# Design review: a minibinder against CzrA

The target is the HTH-type transcriptional repressor CzrA from Arachnia, or possibly one domain of it. All structures and binding outcomes here are computed, and none is an experimental measurement.

Target sequence: MDGVPAARISDYEPVSALFKALANPVRAAIVHLLSDRERTVGQLVEALGLPQPLVSQHLRVLRGALMVATRRQGQEIWYSVCDQHVAHILGDAMKHTQEGKHDHDH

Starting design, 77 residues: SNYYLSEDTIYEILKGVKPPNFYVDVVDADEDIADVIVYYQKPSGEVLQGIFEVDKNNTSIDELIKRYYEKAKELVQ

The binder lays three strands and its first helix against the target. At one end, binder E7, D8 and D25 form salt bridges with the target's helical arginines, R60 and R63. In the middle, binder I37 and I51 rest on target I77, while binder D35 and E53 pair with target R72. At the other end, binder Y23, Y39, Q41 and V47 gather around target Q52.

## The third strand and first helix

Mutant 1 is Y3F/I51T, and its predicted affinity declines from the starting design. Binder Y3 has no steady contact, but I51 packs against target R72, Q75 and I77 and makes a backbone hydrogen bond to Q75. The mutant has no reliable pose. Polar threonine may suit this nonpolar contact poorly, though the edits are not separated.

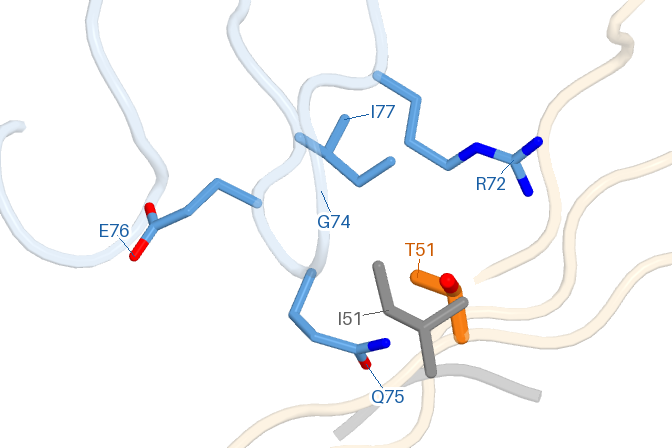
I51T beside target R72, Q75 and I77, with the old side chain gray, the new one orange and target residues blue. In every panel, a dashed line is a polar contact in that particular model; a bond that most other predictions lack is treated as absent in the text.

Mutant 2 is E7M, which according to the model decreases binding. Binder E7 pairs with target R60 and R63, and neutral methionine cannot replace those salt bridges. No convincing placement emerges, which suggests that the acid helps locate the helix.

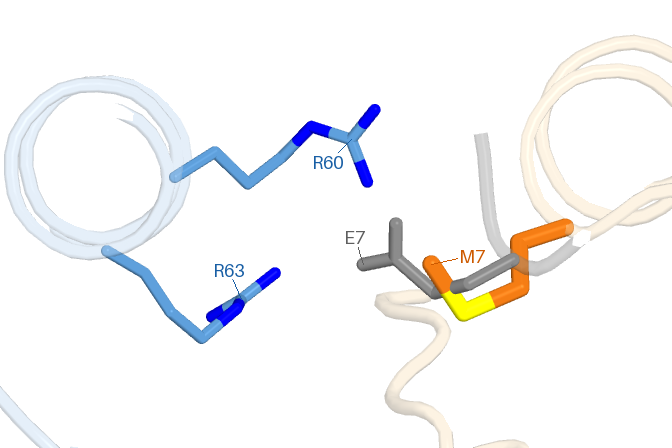
E7M beside target R60 and R63.

Mutant 3, Y11W/Q49T/I51H, appears to impair modeled binding severely. It enlarges the binder ring resting on target R60, shortens the side chain that bonds to the target Q75 backbone, and puts a polar ring against target I77. With the pose uncertain, any of these could be responsible.

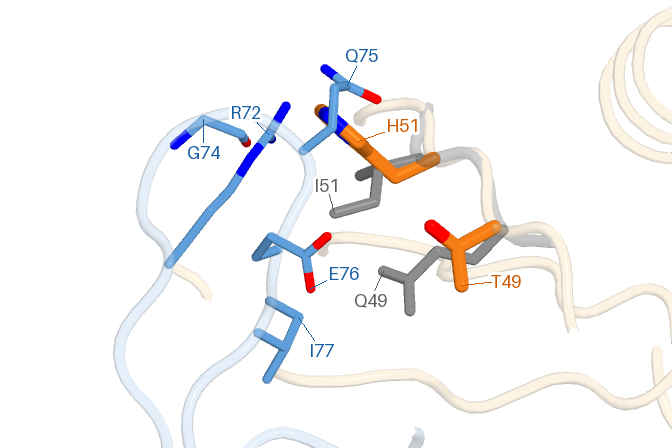
I51H and Q49T laid onto the earlier pose, near target R72, Q75 and I77.

## Acids facing the arginines

Mutant 4 is D35E, and predicted affinity holds. The longer acid keeps both the packing and the salt bridge with target R72, whose flexible side chain can presumably meet either length. Elsewhere, binder Q49 gains contact with target E76 and binder Y23 loses target S56.

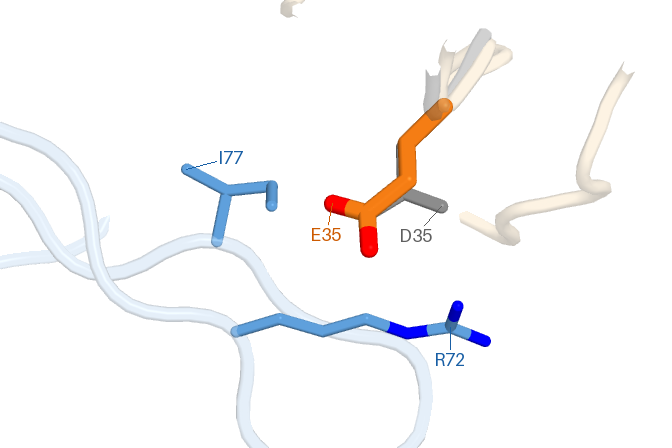
D35E beside target R72 and I77.

Mutant 5 is D25N, for which computed affinity falls below the running best, still the starting design. Binder D25 bridges target R60 and R63 and hydrogen-bonds to Y79. Asparagine has nearly the same shape, yet the mutant finds no dependable pose, so the negative charge is probably what matters.

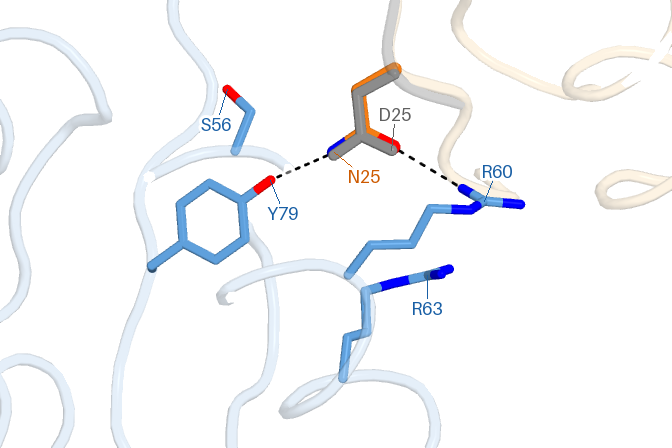
D25N among target S56, R60, R63 and Y79.

## Around the target's I77

Mutant 6 is V27I/I37V/I51V, and the model indicates increased binding. Binder V27 only grazes target R63, T70 and Y79, whereas I27 packs against R63, T70 and I77. The smaller V37 and V51 keep their predecessors' contacts. Binder E7 loses its bridge to target R63, and binder Y23 leaves target S56. Redistributing nonpolar bulk may give a closer fit around I77, but the credit belongs to the set. All three edits carry forward.

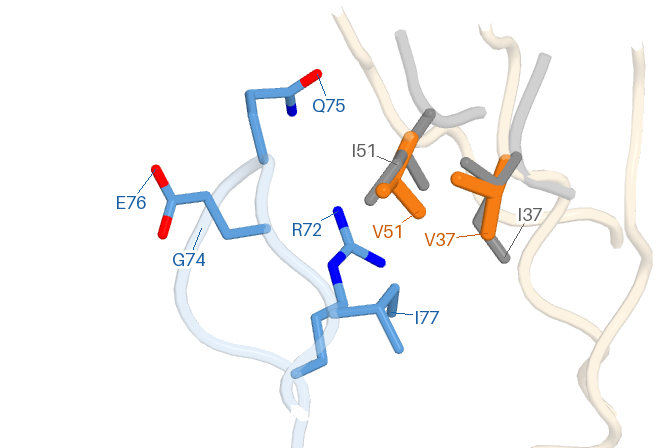
I51V and I37V near target R72, Q75 and I77.

Mutant 7, Q49E, appears to enhance modeled binding. Binder Q49 hydrogen-bonds to the backbone of target Q75, while E49 bonds to the backbone of I77 and packs against E76. Binder V51 also gains contact with target E76. A carboxylate is a good acceptor for a backbone NH, which may outweigh having another acid nearby. This becomes the running best.

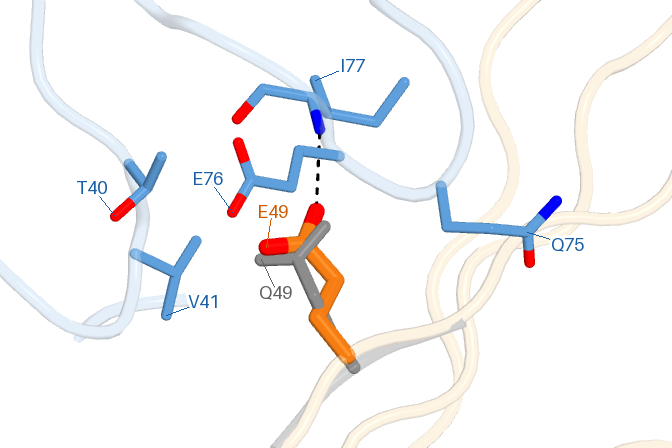
Q49E beside target Q75, E76 and I77.

## Around the target's Q52

Mutant 8 is E31P/Y39F/Q41M, and predicted affinity drops sharply. Binder position 31 has no steady contact before or after, and F39 keeps the tyrosine's packing on target V41 and Q52. Binder M41 settles against target P51 and Q52, which the glutamine only brushes in the running best. Meanwhile binder I27 loses target R63 and binder V47 loses target G42. These shifts hardly explain so large a drop, although proline might strain the binder's loop.

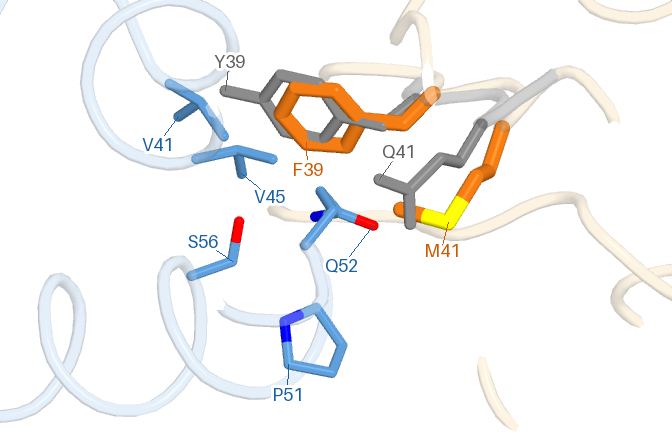
Y39F and Q41M near target V41, P51 and Q52.

Mutant 9 is Y23D/Y39F, with computed affinity improving on the running best. Binder D23 retains the packing on target Q52 and P53 and adds a hydrogen bond to Q52. Binder F39 again keeps its contacts without the hydroxyl. The new bond is a plausible cause, though neither edit is tested alone, and F39 by itself seems an unlikely explanation for the previous drop. Both edits carry forward.

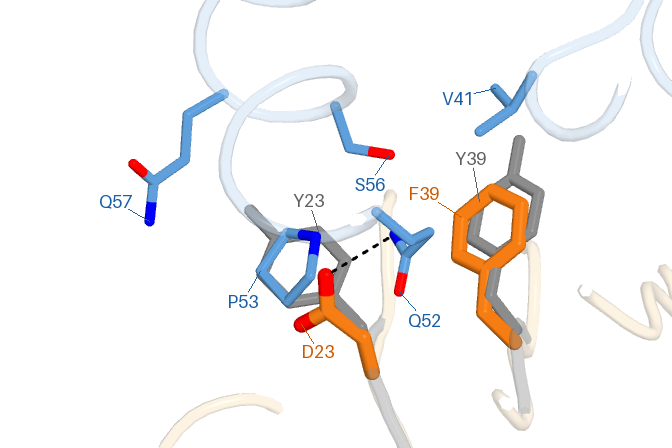
Y23D and Y39F near target V41, Q52 and P53.

## Beside R72 and R60

Mutant 10 is F52L, which according to the model leaves binding about the same. Binder F52 only skims target R72, and leucine makes no steady contact, while binder E53 gains packing on R72. The ring seems to contribute little, and the running best stands.

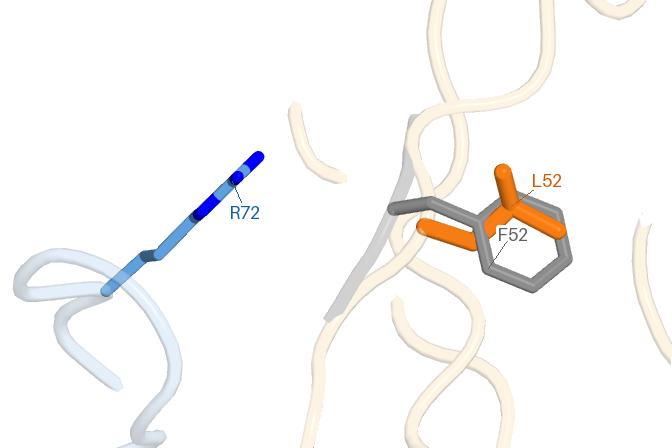
F52L near target R72.

Mutant 11, Y11K, appears to weaken modeled binding. Binder Y11 packs against target R60, whereas lysine brings a positive charge close to it. Binder E7 and D8 lose their bridges to R60, and V26 loses its backbone bond to it. Binder D25 gains packing on R60, and E49 sits close to the like-charged target E76. Repulsion from the lysine plausibly unsettles the whole R60 network.

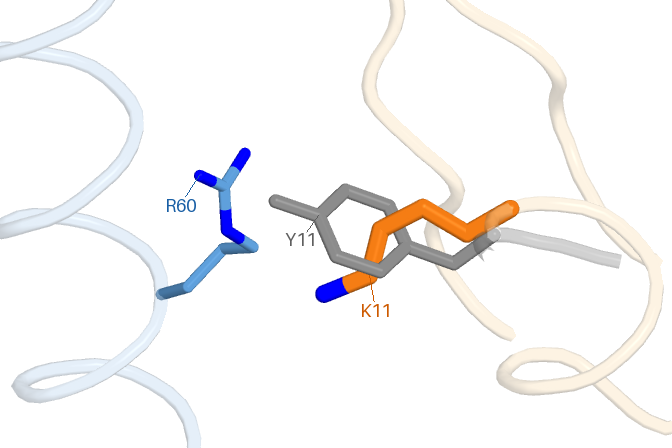
Y11K beside target R60.

Mutant 12 is D8A/F52Y, and predicted affinity is essentially unchanged. Alanine gives up the bridge to target R60, while binder Y52 remains marginal to target R72. Binder D25 again packs on R60, and E49 again lies near target E76. The D8 bridge looks dispensable, perhaps because other acids serve the same arginine. Neither edit is kept.

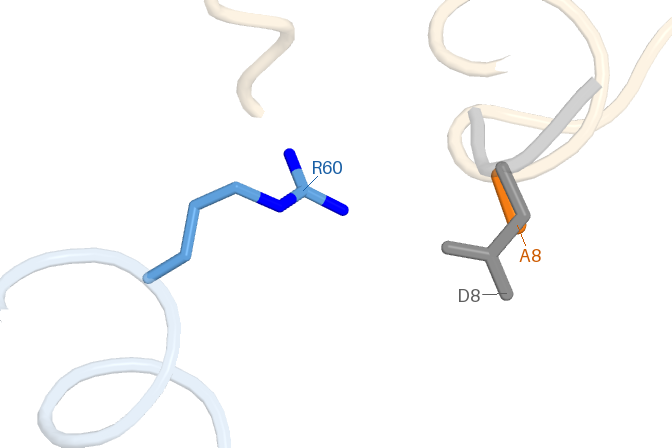
D8A beside target R60.

## Across the binder's sheet

Mutant 13 is E7Y/D25G/F52M, and computed affinity falls far below the running best. Binder E7 bridges target R60, D25 bridges R60 and R63, and F52 is peripheral. The mutant has no trustworthy pose. Removing both acids is the likely cause, in line with the single edits at those positions, and glycine may also loosen the strand.

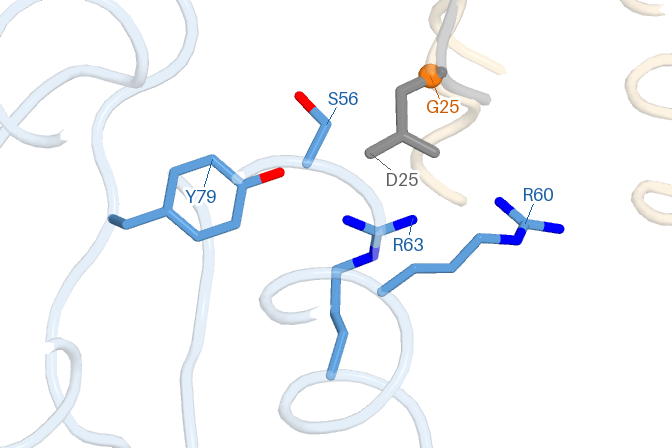
D25G laid onto the earlier pose, near target R60, R63 and Y79.

Mutant 14 is V37Y/F39Q, for which the model indicates much weaker binding. Binder V37 packs on target I77, and binder F39 on target V41 and Q52. No clear placement survives. Tyrosine may crowd the first site and glutamine may cover the second poorly, but their effects cannot be separated.

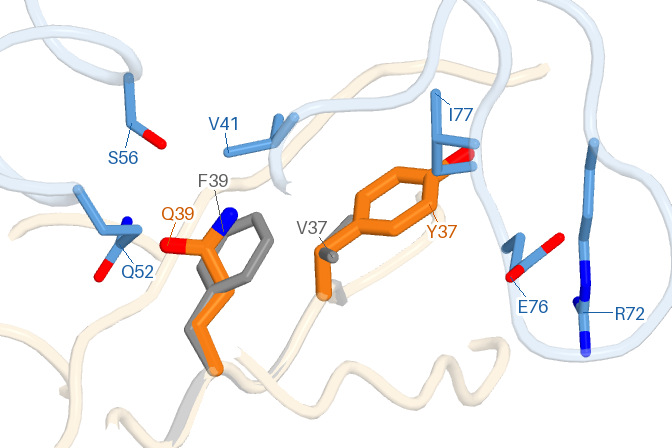
F39Q and V37Y laid onto the earlier pose, near target V41, Q52 and I77.

Mutant 15, G50H, appears to leave modeled binding unaffected. Binder G50 scarcely reaches target Q75, while histidine packs against it and forms a hydrogen bond. Binder V51 gains a backbone bond to target R72, but binder K71 loses its bond to Q75. The exchange may simply balance out, and the edit is not kept.

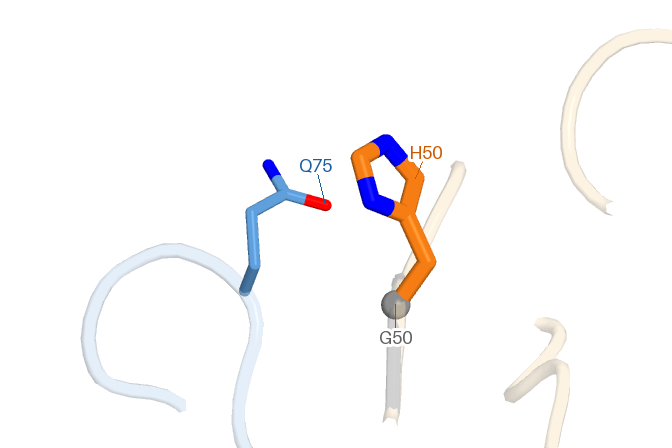
G50H beside target Q75.

Mutant 16 is D23E, and predicted affinity decreases. Glutamate still packs on target Q52 and P53 but loses the hydrogen bond to Q52. Since the charge is unchanged, the shorter aspartate probably has the reach that this bond needs.

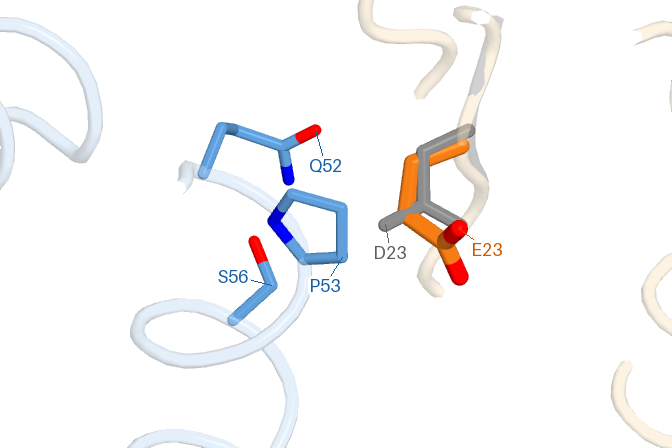
D23E beside target Q52, P53 and S56.

Mutant 17 is V37A/V47Q/E49K, with a steep decline in computed affinity. The edits shrink the binder's contact with target I77, make its contact with target G42, V45 and Q52 polar, and remove the acceptor for the I77 backbone. The pose is too uncertain to show which matters most.

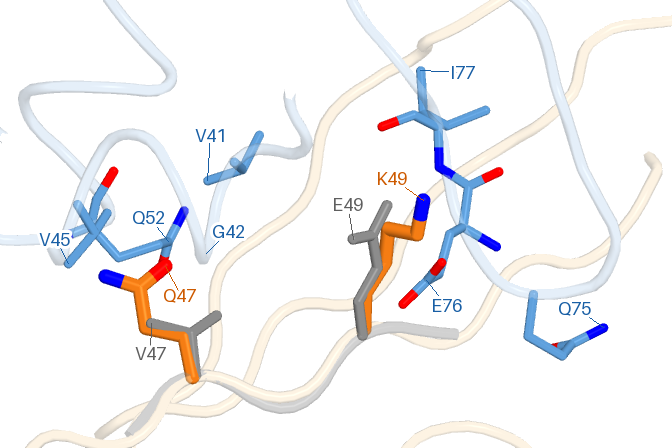
E49K and V47Q laid onto the earlier pose, near target V45, Q52, E76 and I77.

## Between R60 and R72

Mutant 18 is E7G/I27K/E53R, which according to the model greatly decreases binding. Glycine loses the bridge to target R60, and binder D8 loses its bridge too. Binder K27 keeps the isoleucine's packing and bonds to target T70, while binder R53 replaces a salt bridge to target R72 with like-charge contact. Binder D25 gains packing on R60 and a bond to target Y79. Making the binder more positive against this arginine-rich face probably outweighs those gains.

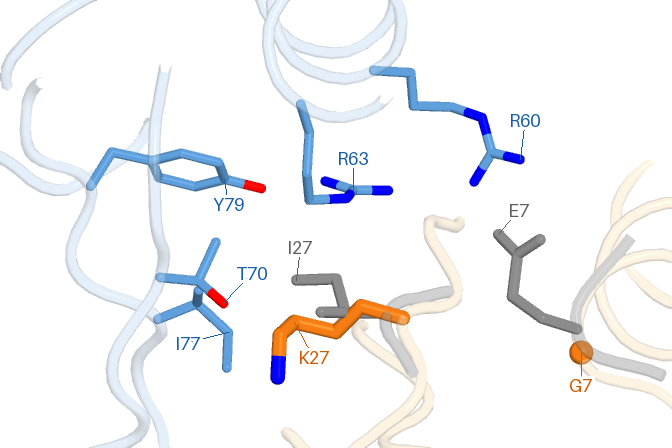
I27K and E7G near target R60, R63, T70 and I77.

Mutant 19, D25Q/I27V/D35Y, appears to impair modeled binding substantially. Binder Q25 hydrogen-bonds to target R60 and the S56 backbone, but its two salt bridges are gone. Binder V27 touches only target R63, and Y35 trades the bridge to target R72 for packing on R72 and I77. Binder E7 regains target R63, and E49 lies near target E76. Neutral contacts seem a poor substitute for charge pairs, though reduced packing at position 27 may contribute.

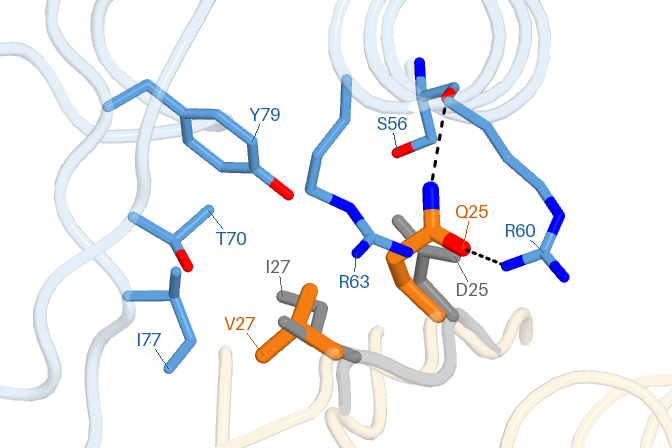
D25Q and I27V near target S56, R60, R63 and I77.

## What the target asks of a binder

The best design overall is mutant 9, carrying Y23D/V27I/I37V/Y39F/Q49E/I51V. Its predicted binding is far better than that of the starting design, and its interface is modeled with confidence.

Final design: SNYYLSEDTIYEILKGVKPPNFDVDVIDADEDIADVVVFYQKPSGEVLEGVFEVDKNNTSIDELIKRYYEKAKELVQ

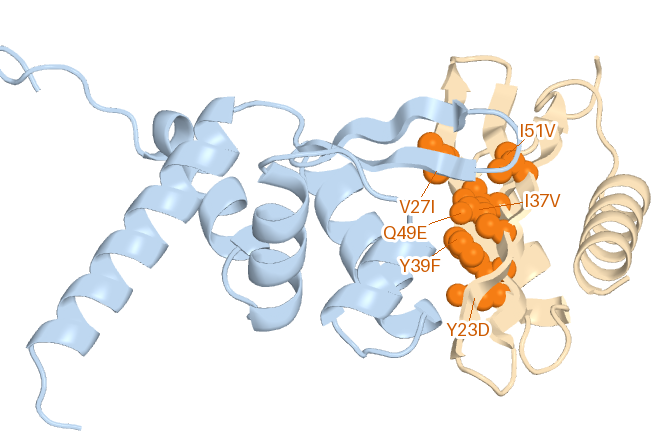
The final complex, with the target pale blue, the binder pale orange and side chains that differ from the start as orange spheres.

The predictions favor acids facing the target's arginines. Binder E7 and D25 have the clearest support, at target R60 and R63, while D8 appears optional. Binder D35 and E53 serve target R72, and position 35 accepts either acid. Tyrosine at binder position 11 suits R60 better than lysine does.

They also favor compact, branched nonpolar side chains around target I77, namely binder I27, V37 and V51 as a set, with E49 bonding to the target backbone. Near target Q52, they favor the short acid D23 alongside nonpolar F39 and V47. Binder positions 50 and 52 tolerate the changes tried, with no predicted gain.

The changes to avoid, on these predictions, are neutralizing binder E7 or D25, lengthening D23, and placing positive charge beside the target's arginines. Polar or very differently sized replacements in the nonpolar contacts also look risky, although that evidence comes only from combined edits.